The target is a cytochrome c oxidase subunit from Mesangiospermae, possibly a single domain of it.

Target sequence: MAEIEIKTAPADFRFPTTNQTRHCFTRYVEYHRCVNAKGEETADCEKFAKYYRSLCPAEWVDKWNEQRENGTFPGPL

Starting minibinder: SEEEEMKLLRRLRKIVEKLEREESEELLKEAKEILKKLGYEVVINKLKKAKSREEIIEILKDFLEAMMEDN

Modelled complex:
Amino acid sequence: MAEIEIKTAPADFRFPTTNQTRHCFTRYVEYHRCVNAKGEETADCEKFAKYYRSLCPAEWVDKWNEQRENGTFPGPL
Amino acid sequence: SEEEEMKLLRRLRKIVEKLEREESEELLKEAKEILKKLGYEVVINKLKKAKSREEIIEILKDFLEAMMEDN
């Protein structure tokens, strides 16, 4: 199979090894911390959602969303 | 370094401004090279799936905002 591969995320996202991982994870955590502080319906947090969606591979976001639902997400929420 | 990252991001912003005014395969190639140097192959993959010039420009503008916007 000849396709462009997106690198898998590091096992411990709290200690990222690339600029993509660092910026992506930072924006994802900012969004969820914002929602936790201000509520899900606020417009103030939507820019952080736009940012992480612009920077993060969809596969990473899907995995992190599942981890949050299961209580296993390693980030500082 | 973050100084080099910012230099590349400023150049990319200028490239996008030019691409809004004129089509240029050379400028688009340079934009992709900058994204590769920054380590953002996810954005390059989005550009490959884009179906119009307008979508390409939108993808690049959204990336720049996500990287350069202070909260």
């Amino acid at each position: 199979m000849a396709e462009i591969e997106i690198k898998t995320a590091p096992a411990d996202f709290r200690f990222p090894t690339t600029n993509q991982t660092r910026h992506c994870f930072t924006r994802y955590v900012e969004y969820h911390r914002c929602v936790n502080a201000k509520g899900e319906e606020t417009a103030d947090c939507e820019k952080f959602a736009k940012y992480y969606r612009s920077l993060c591979p969809a596969e990473w976001v899907d995995k992190w969303n599942e981890q949050r639902e299961n209580g296993t997400f390693p980030g500082p929420l | 370094s973050e100084e080099e990252e910012m230099k590349l991001l400023r150049r990319l912003r200028k490239i996008v401004e030019k691409l809004e005014r004129e089509e240029s395969e050379e400028l688009l190639k340079e934009a992709k090279e900058i994204l590769k140097k920054l380590g953002y192959e996810v954005v390059i993959n989005k550009l490959k799936k884009a179906k119009s010039r307008e979508e390409i420009i939108e993808i690049l503008k959204d990336f720049l905002e996500a990287m350069m916007e202070d909260n």

Nothing here is measured in a lab: every structure and every effect is a computed prediction.

Is there any binding benefit from K37R, which replaces a lysine on the binder's second helix that has no steady target contact? No benefit or harm is predicted, so the starting design stays. Arg37 also finds no lasting partner, which may explain the tie.

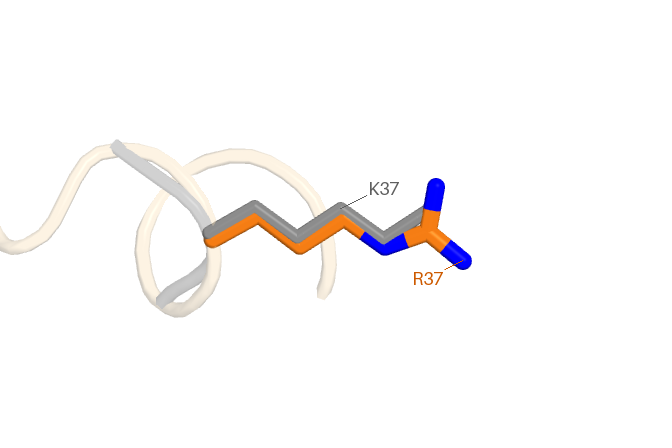
K37R, with the old binder overlaid on the new pose: old side chain gray, new one orange, and no target residue (blue elsewhere) near enough to draw. Each close-up shows one of several predicted models, with close polar atoms joined by dashes; the text counts only contacts that most of the models share.

How would you rate Y40F? In a binder loop, Tyr40 rests against target Gln20, His23 and Leu55 and hydrogen-bonds to the Asn19 backbone. Highly beneficial, the prediction says, and this becomes the best design so far. Phe40 packs against all four residues, while new backbone hydrogen bonds link binder Leu38 to target Asn19, and binder Glu41 and Val42 to target Gln20. Removing the hydroxyl probably lets the whole loop settle more snugly.

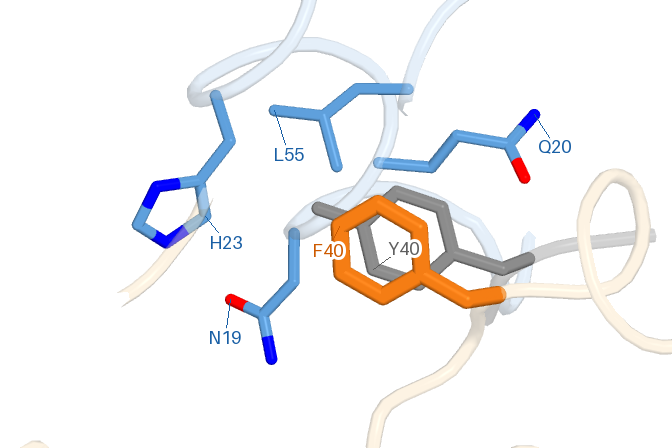
Y40F beside target Asn19, Gln20, His23 and Leu55.

Does A66I improve, impair or maintain binding? Ala66, on the binder's fourth helix, touches target Tyr51 and Leu55, and its backbone hydrogen-bonds to target Arg27. It is predicted to impair binding severely and is dropped. The binder can no longer be placed reliably, perhaps because branched isoleucine overfills a space suited to a methyl group.

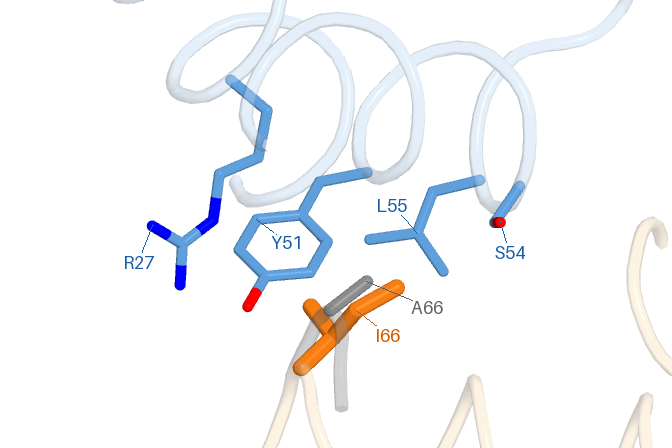
A66I beside target Arg27, Tyr51, Ser54 and Leu55.

Is anything gained from G39L with D62H? The binder's loop residue Gly39 grazes target Gln20, and its fourth-helix Asp62 forms a salt bridge with target Lys50. Nothing: the pair is a major predicted liability and is discarded. No dependable pose emerges. Lost loop flexibility, lost charge pairing or both could be responsible.

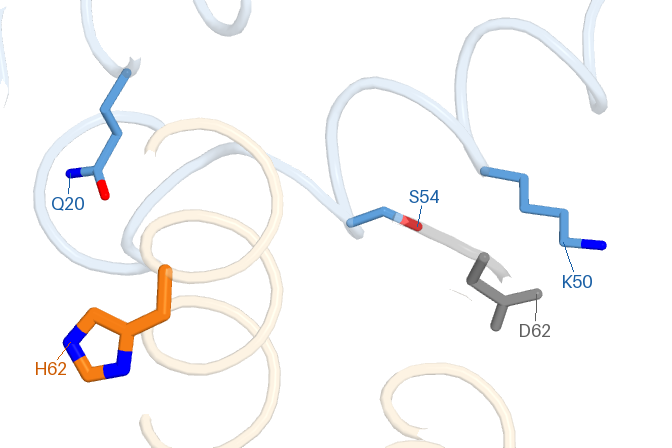
D62H, overlaid on the earlier design's pose, with target Gln20, Lys50 and Ser54.

What rating does E69F deserve? Glu69, in the binder's tail, lies against target Tyr51 and makes a backbone hydrogen bond to target Arg27. Harmful, by prediction, so glutamate stays. Phe69 touches target Arg27, Lys47, Phe48 and Tyr51, and binder Glu65 gains a hydrogen bond to that tyrosine. These gains do not explain the decline, though an acid may better suit such positively charged surroundings.

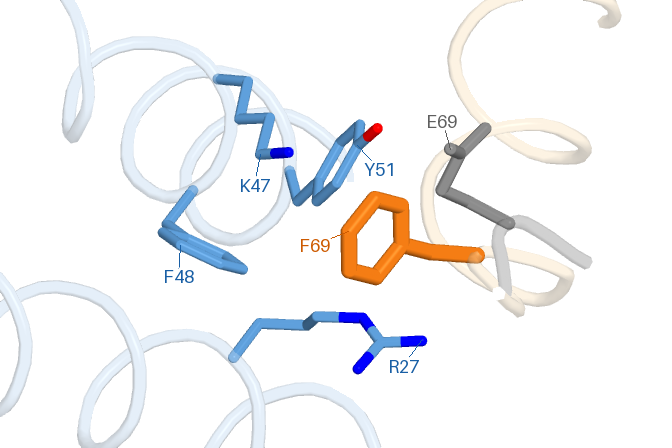
E69F beside target Arg27, Lys47, Phe48 and Tyr51.

Would N71Q strengthen, weaken or preserve binding, given that the binder's terminal Asn71 currently has no stable contact? It is predicted to strengthen it, and joins Y40F in the best design so far. Gln71, one carbon longer, only brushes target Arg27, too little to explain the gain.

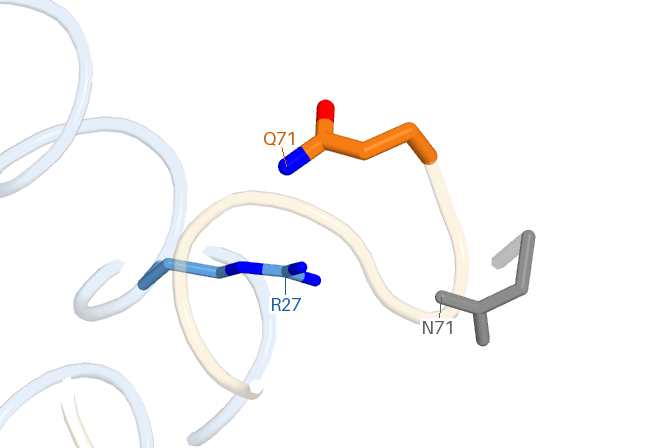
N71Q near target Arg27, with the old binder overlaid on the new pose.

Does binding benefit from E5K with K46E? Glu5, on the binder's first helix, forms a salt bridge with target Arg22 and a hydrogen bond with His23. Lys46, on its third helix, hydrogen-bonds to the target's Arg53 backbone. No, the predicted cost is large, and neither is kept. Lys5 retains the His23 bond but puts positive charge beside Arg22, Glu46 disengages, and binder Phe40 and Val42 lose contacts. Either charge reversal could be to blame.

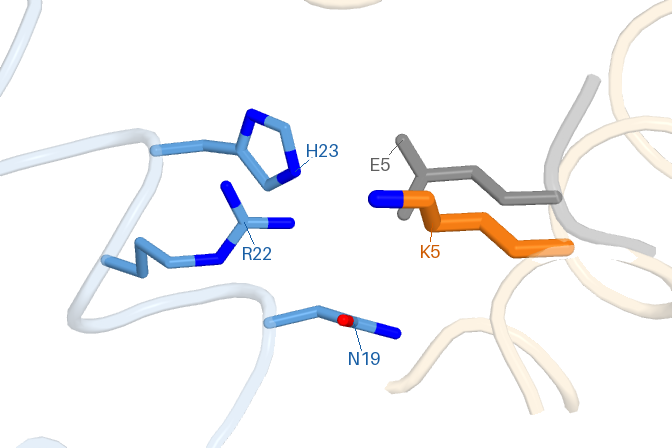
E5K beside target Asn19, Arg22 and His23.

How do you judge Q71Y, which replaces the binder's terminal glutamine and its faint touch on target Arg27? It is predicted to be harmful, so Gln71 remains. Tyr71 finds no steady partner, and binder Glu69 loses its backbone bond to Arg27, suggesting that the ring unsettles the tail.

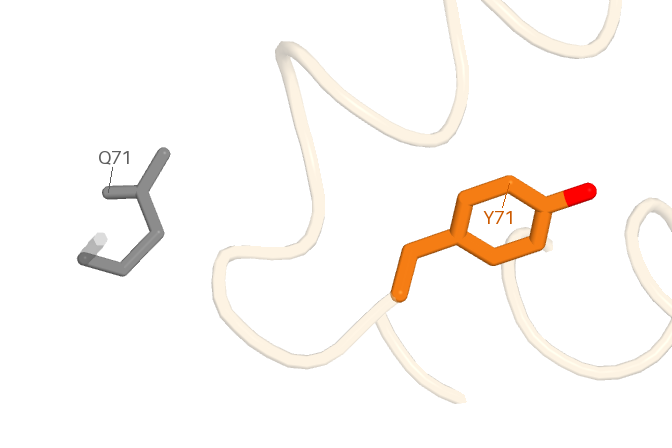
Q71Y, with the old binder overlaid on the new pose and no target residue in range.

Will F40S help, hurt or leave binding alone? The binder's Phe40 nestles among target Asn19, Gln20, His23 and Leu55. It is expected to hurt, and phenylalanine stays. Ser40 hydrogen-bonds to Gln20, but the backbone bonds from binder Leu38 and Val42 disappear. A small polar group apparently cannot seat the loop as the nonpolar ring does.

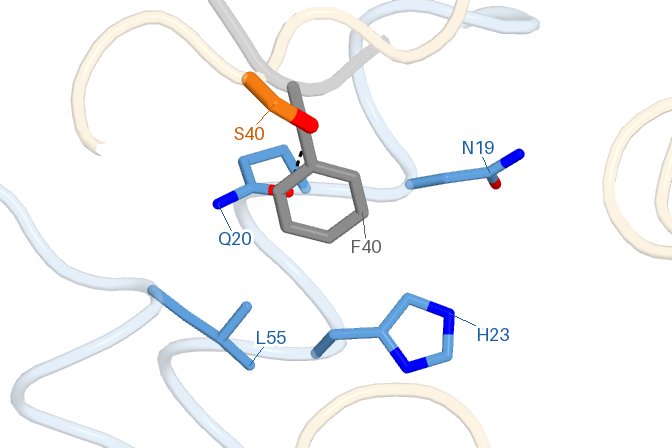
F40S beside target Asn19, Gln20, His23 and Leu55.

Is there an advantage in E22G with D70P, both in binder loops? Glu22 has no regular target partner, while Asp70 forms a salt bridge with target Lys47 and a hydrogen bond with Tyr51. The prediction shows neither benefit nor harm, and the pair is not adopted. Gly22 remains unengaged and Pro70 merely skims target Arg27. New contacts from binder Ile44 and Asn45 around target Glu3 and Ile4 may offset the lost bonds.

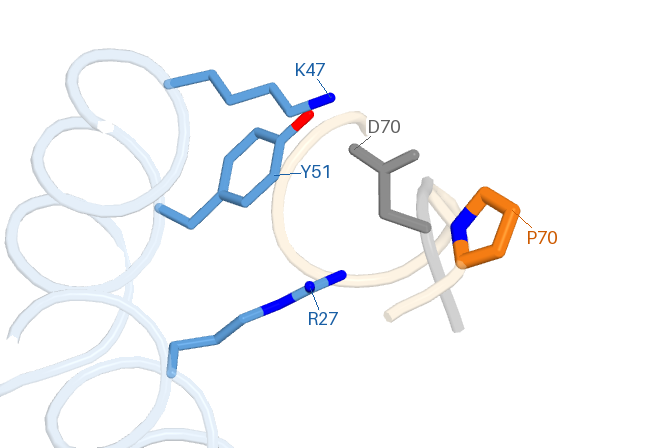
D70P beside target Arg27, Lys47 and Tyr51.

How would you rate K32V with K37R, which replace two lysines on the binder's second helix, neither in steady contact? Beneficial, as computed, and both enter the best design so far. Val32 makes no lasting contact, but Arg37 forms a salt bridge with target Asp12, despite the like charge of target Arg14 nearby. Binder Glu4 pairs with Arg14, and binder Glu5 and Leu8 meet target Phe15, though Glu5 gives up its bridge to target Arg22. This added patch plausibly helps. Still, K37R alone is neutral in the starting design and K32V is untested alone, so neither earns sole credit.

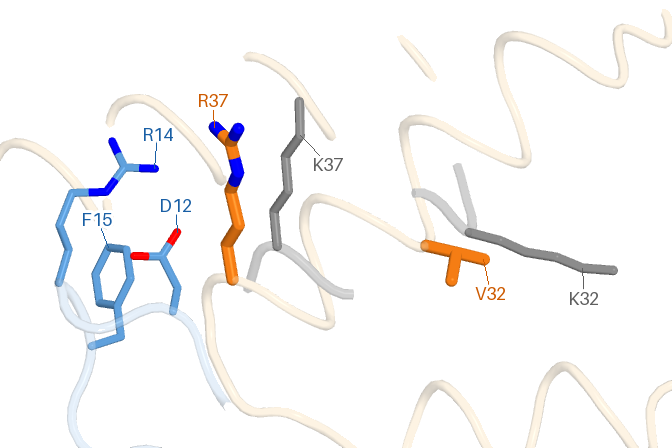
K37R and K32V with target Asp12, Arg14 and Phe15.

Any benefit from F63H, where the binder's fourth-helix Phe63 leans on target Leu55? None. It is a large predicted liability and is rejected. His63 hardly reaches Leu55, and its smaller, polar ring is probably a poor match for that greasy side chain.

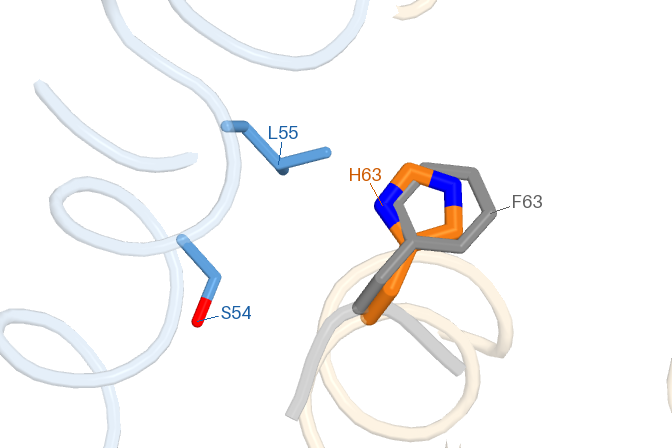
F63H beside target Ser54 and Leu55.

Does S1F with E41Y improve, impair or maintain binding? The binder's Ser1 lightly touches target Arg14 and Phe15, and its third-helix Glu41 makes a backbone bond to target Gln20. Predicted binding falls sharply, so neither is retained. Tyr41 adds packing and a hydrogen bond with Gln20, but Phe1 has no stable contact, and the first helix loses contacts with Arg14 and Phe15. That loss may outweigh the local gain, whichever change causes it.

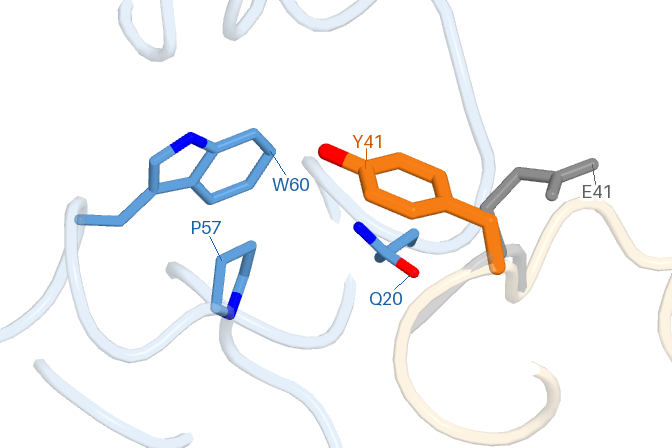
E41Y beside target Gln20, Pro57 and Trp60.

What is your verdict on F40Y, now that binder Phe40 sits against target Gln20, His23 and Leu55? Very harmful, according to the prediction, so Phe40 stays. Tyr40 regains the bond to the target's Asn19 backbone but leaves His23, and binder Glu4 and Glu5 lose contacts. Accommodating the hydroxyl seems to shift the binder unfavorably.

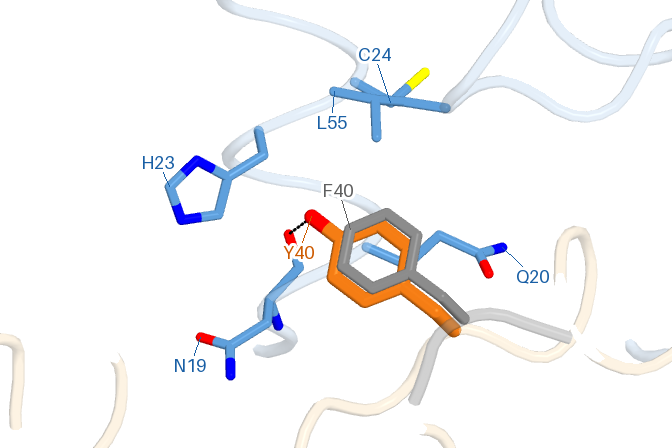
F40Y beside target Asn19, Gln20, His23, Cys24 and Leu55.

Does E5Y with R37Q offer anything? Binder Glu5 touches target Phe15 and hydrogen-bonds to Asn19 and His23, while binder Arg37 pairs with target Asp12. No, it carries a heavy predicted penalty and is set aside. Tyr5 only grazes Asn19 and His23, Gln37 loses its hold, and other contacts with target Arg14 and Phe15 vanish. The patch appears to loosen, although the two changes cannot be separated.

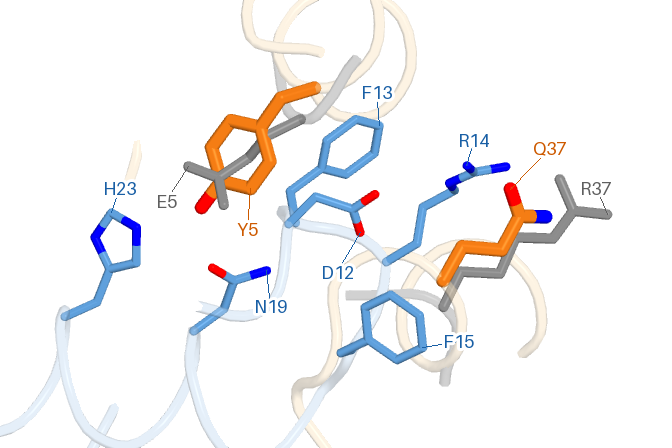
E5Y and R37Q with target Asp12, Phe13, Arg14, Phe15, Asn19 and His23.

Would G39R raise, lower or maintain affinity, when the binder's loop glycine only skims target Gln20? It is expected to lower it greatly, and glycine stays. Arg39 touches Gln20 just as faintly, while the first helix loses contacts with target Arg14 and Phe15. Glycine may permit a turn that larger residues strain, which would also fit the variant containing G39L.

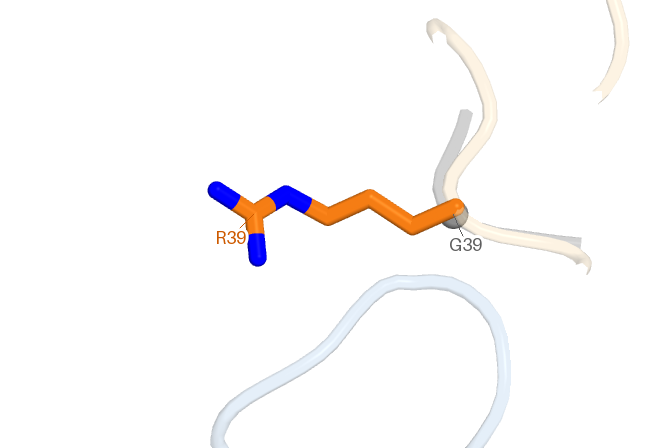
G39R, with no target residue close enough to draw.

The best design overall carries K32V, K37R, Y40F and N71Q. Its interface is modelled with confidence, and it is predicted to be far better than the start.

Final sequence: SEEEEMKLLRRLRKIVEKLEREESEELLKEAVEILKRLGFEVVINKLKKAKSREEIIEILKDFLEAMMEDQ

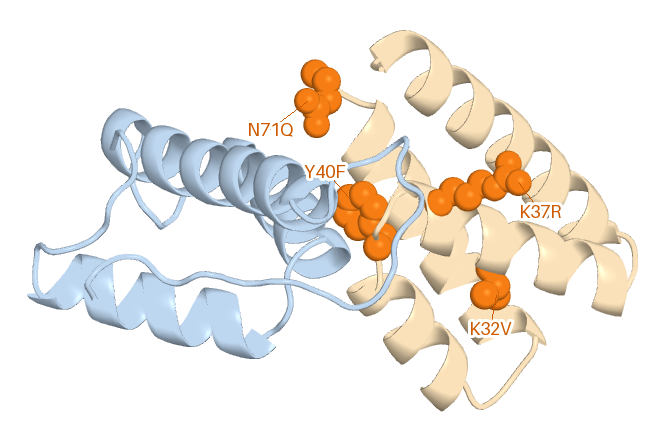
The final complex, with the target pale blue, the binder pale orange and the changed side chains as orange spheres.

The predictions favor a nonpolar center around target His23, Tyr51 and Leu55, supplied by binder Phe40, Val42, Phe63, Ala66 and Met67. Position 40 does best with a ring lacking a hydroxyl, 63 with a hydrophobic ring, and 66 with a small side chain. Glycine at 39 appears to support the neighboring backbone bonds to target Asn19 and Gln20.

Around this center, the favored design matches charges: binder Glu4 with target Arg14, binder Arg37 with target Asp12, and binder Asp62 and Glu65 with target Lys50. It also keeps the hydrogen bonds of binder Glu5 and Lys46, covers target Phe15, and ends in glutamine. The predictions argue against polar groups at binder positions 40 and 63, bulk at 39 and 66, aromatic rings at 69 and 71, and reversing the charges at 5 and 46 together.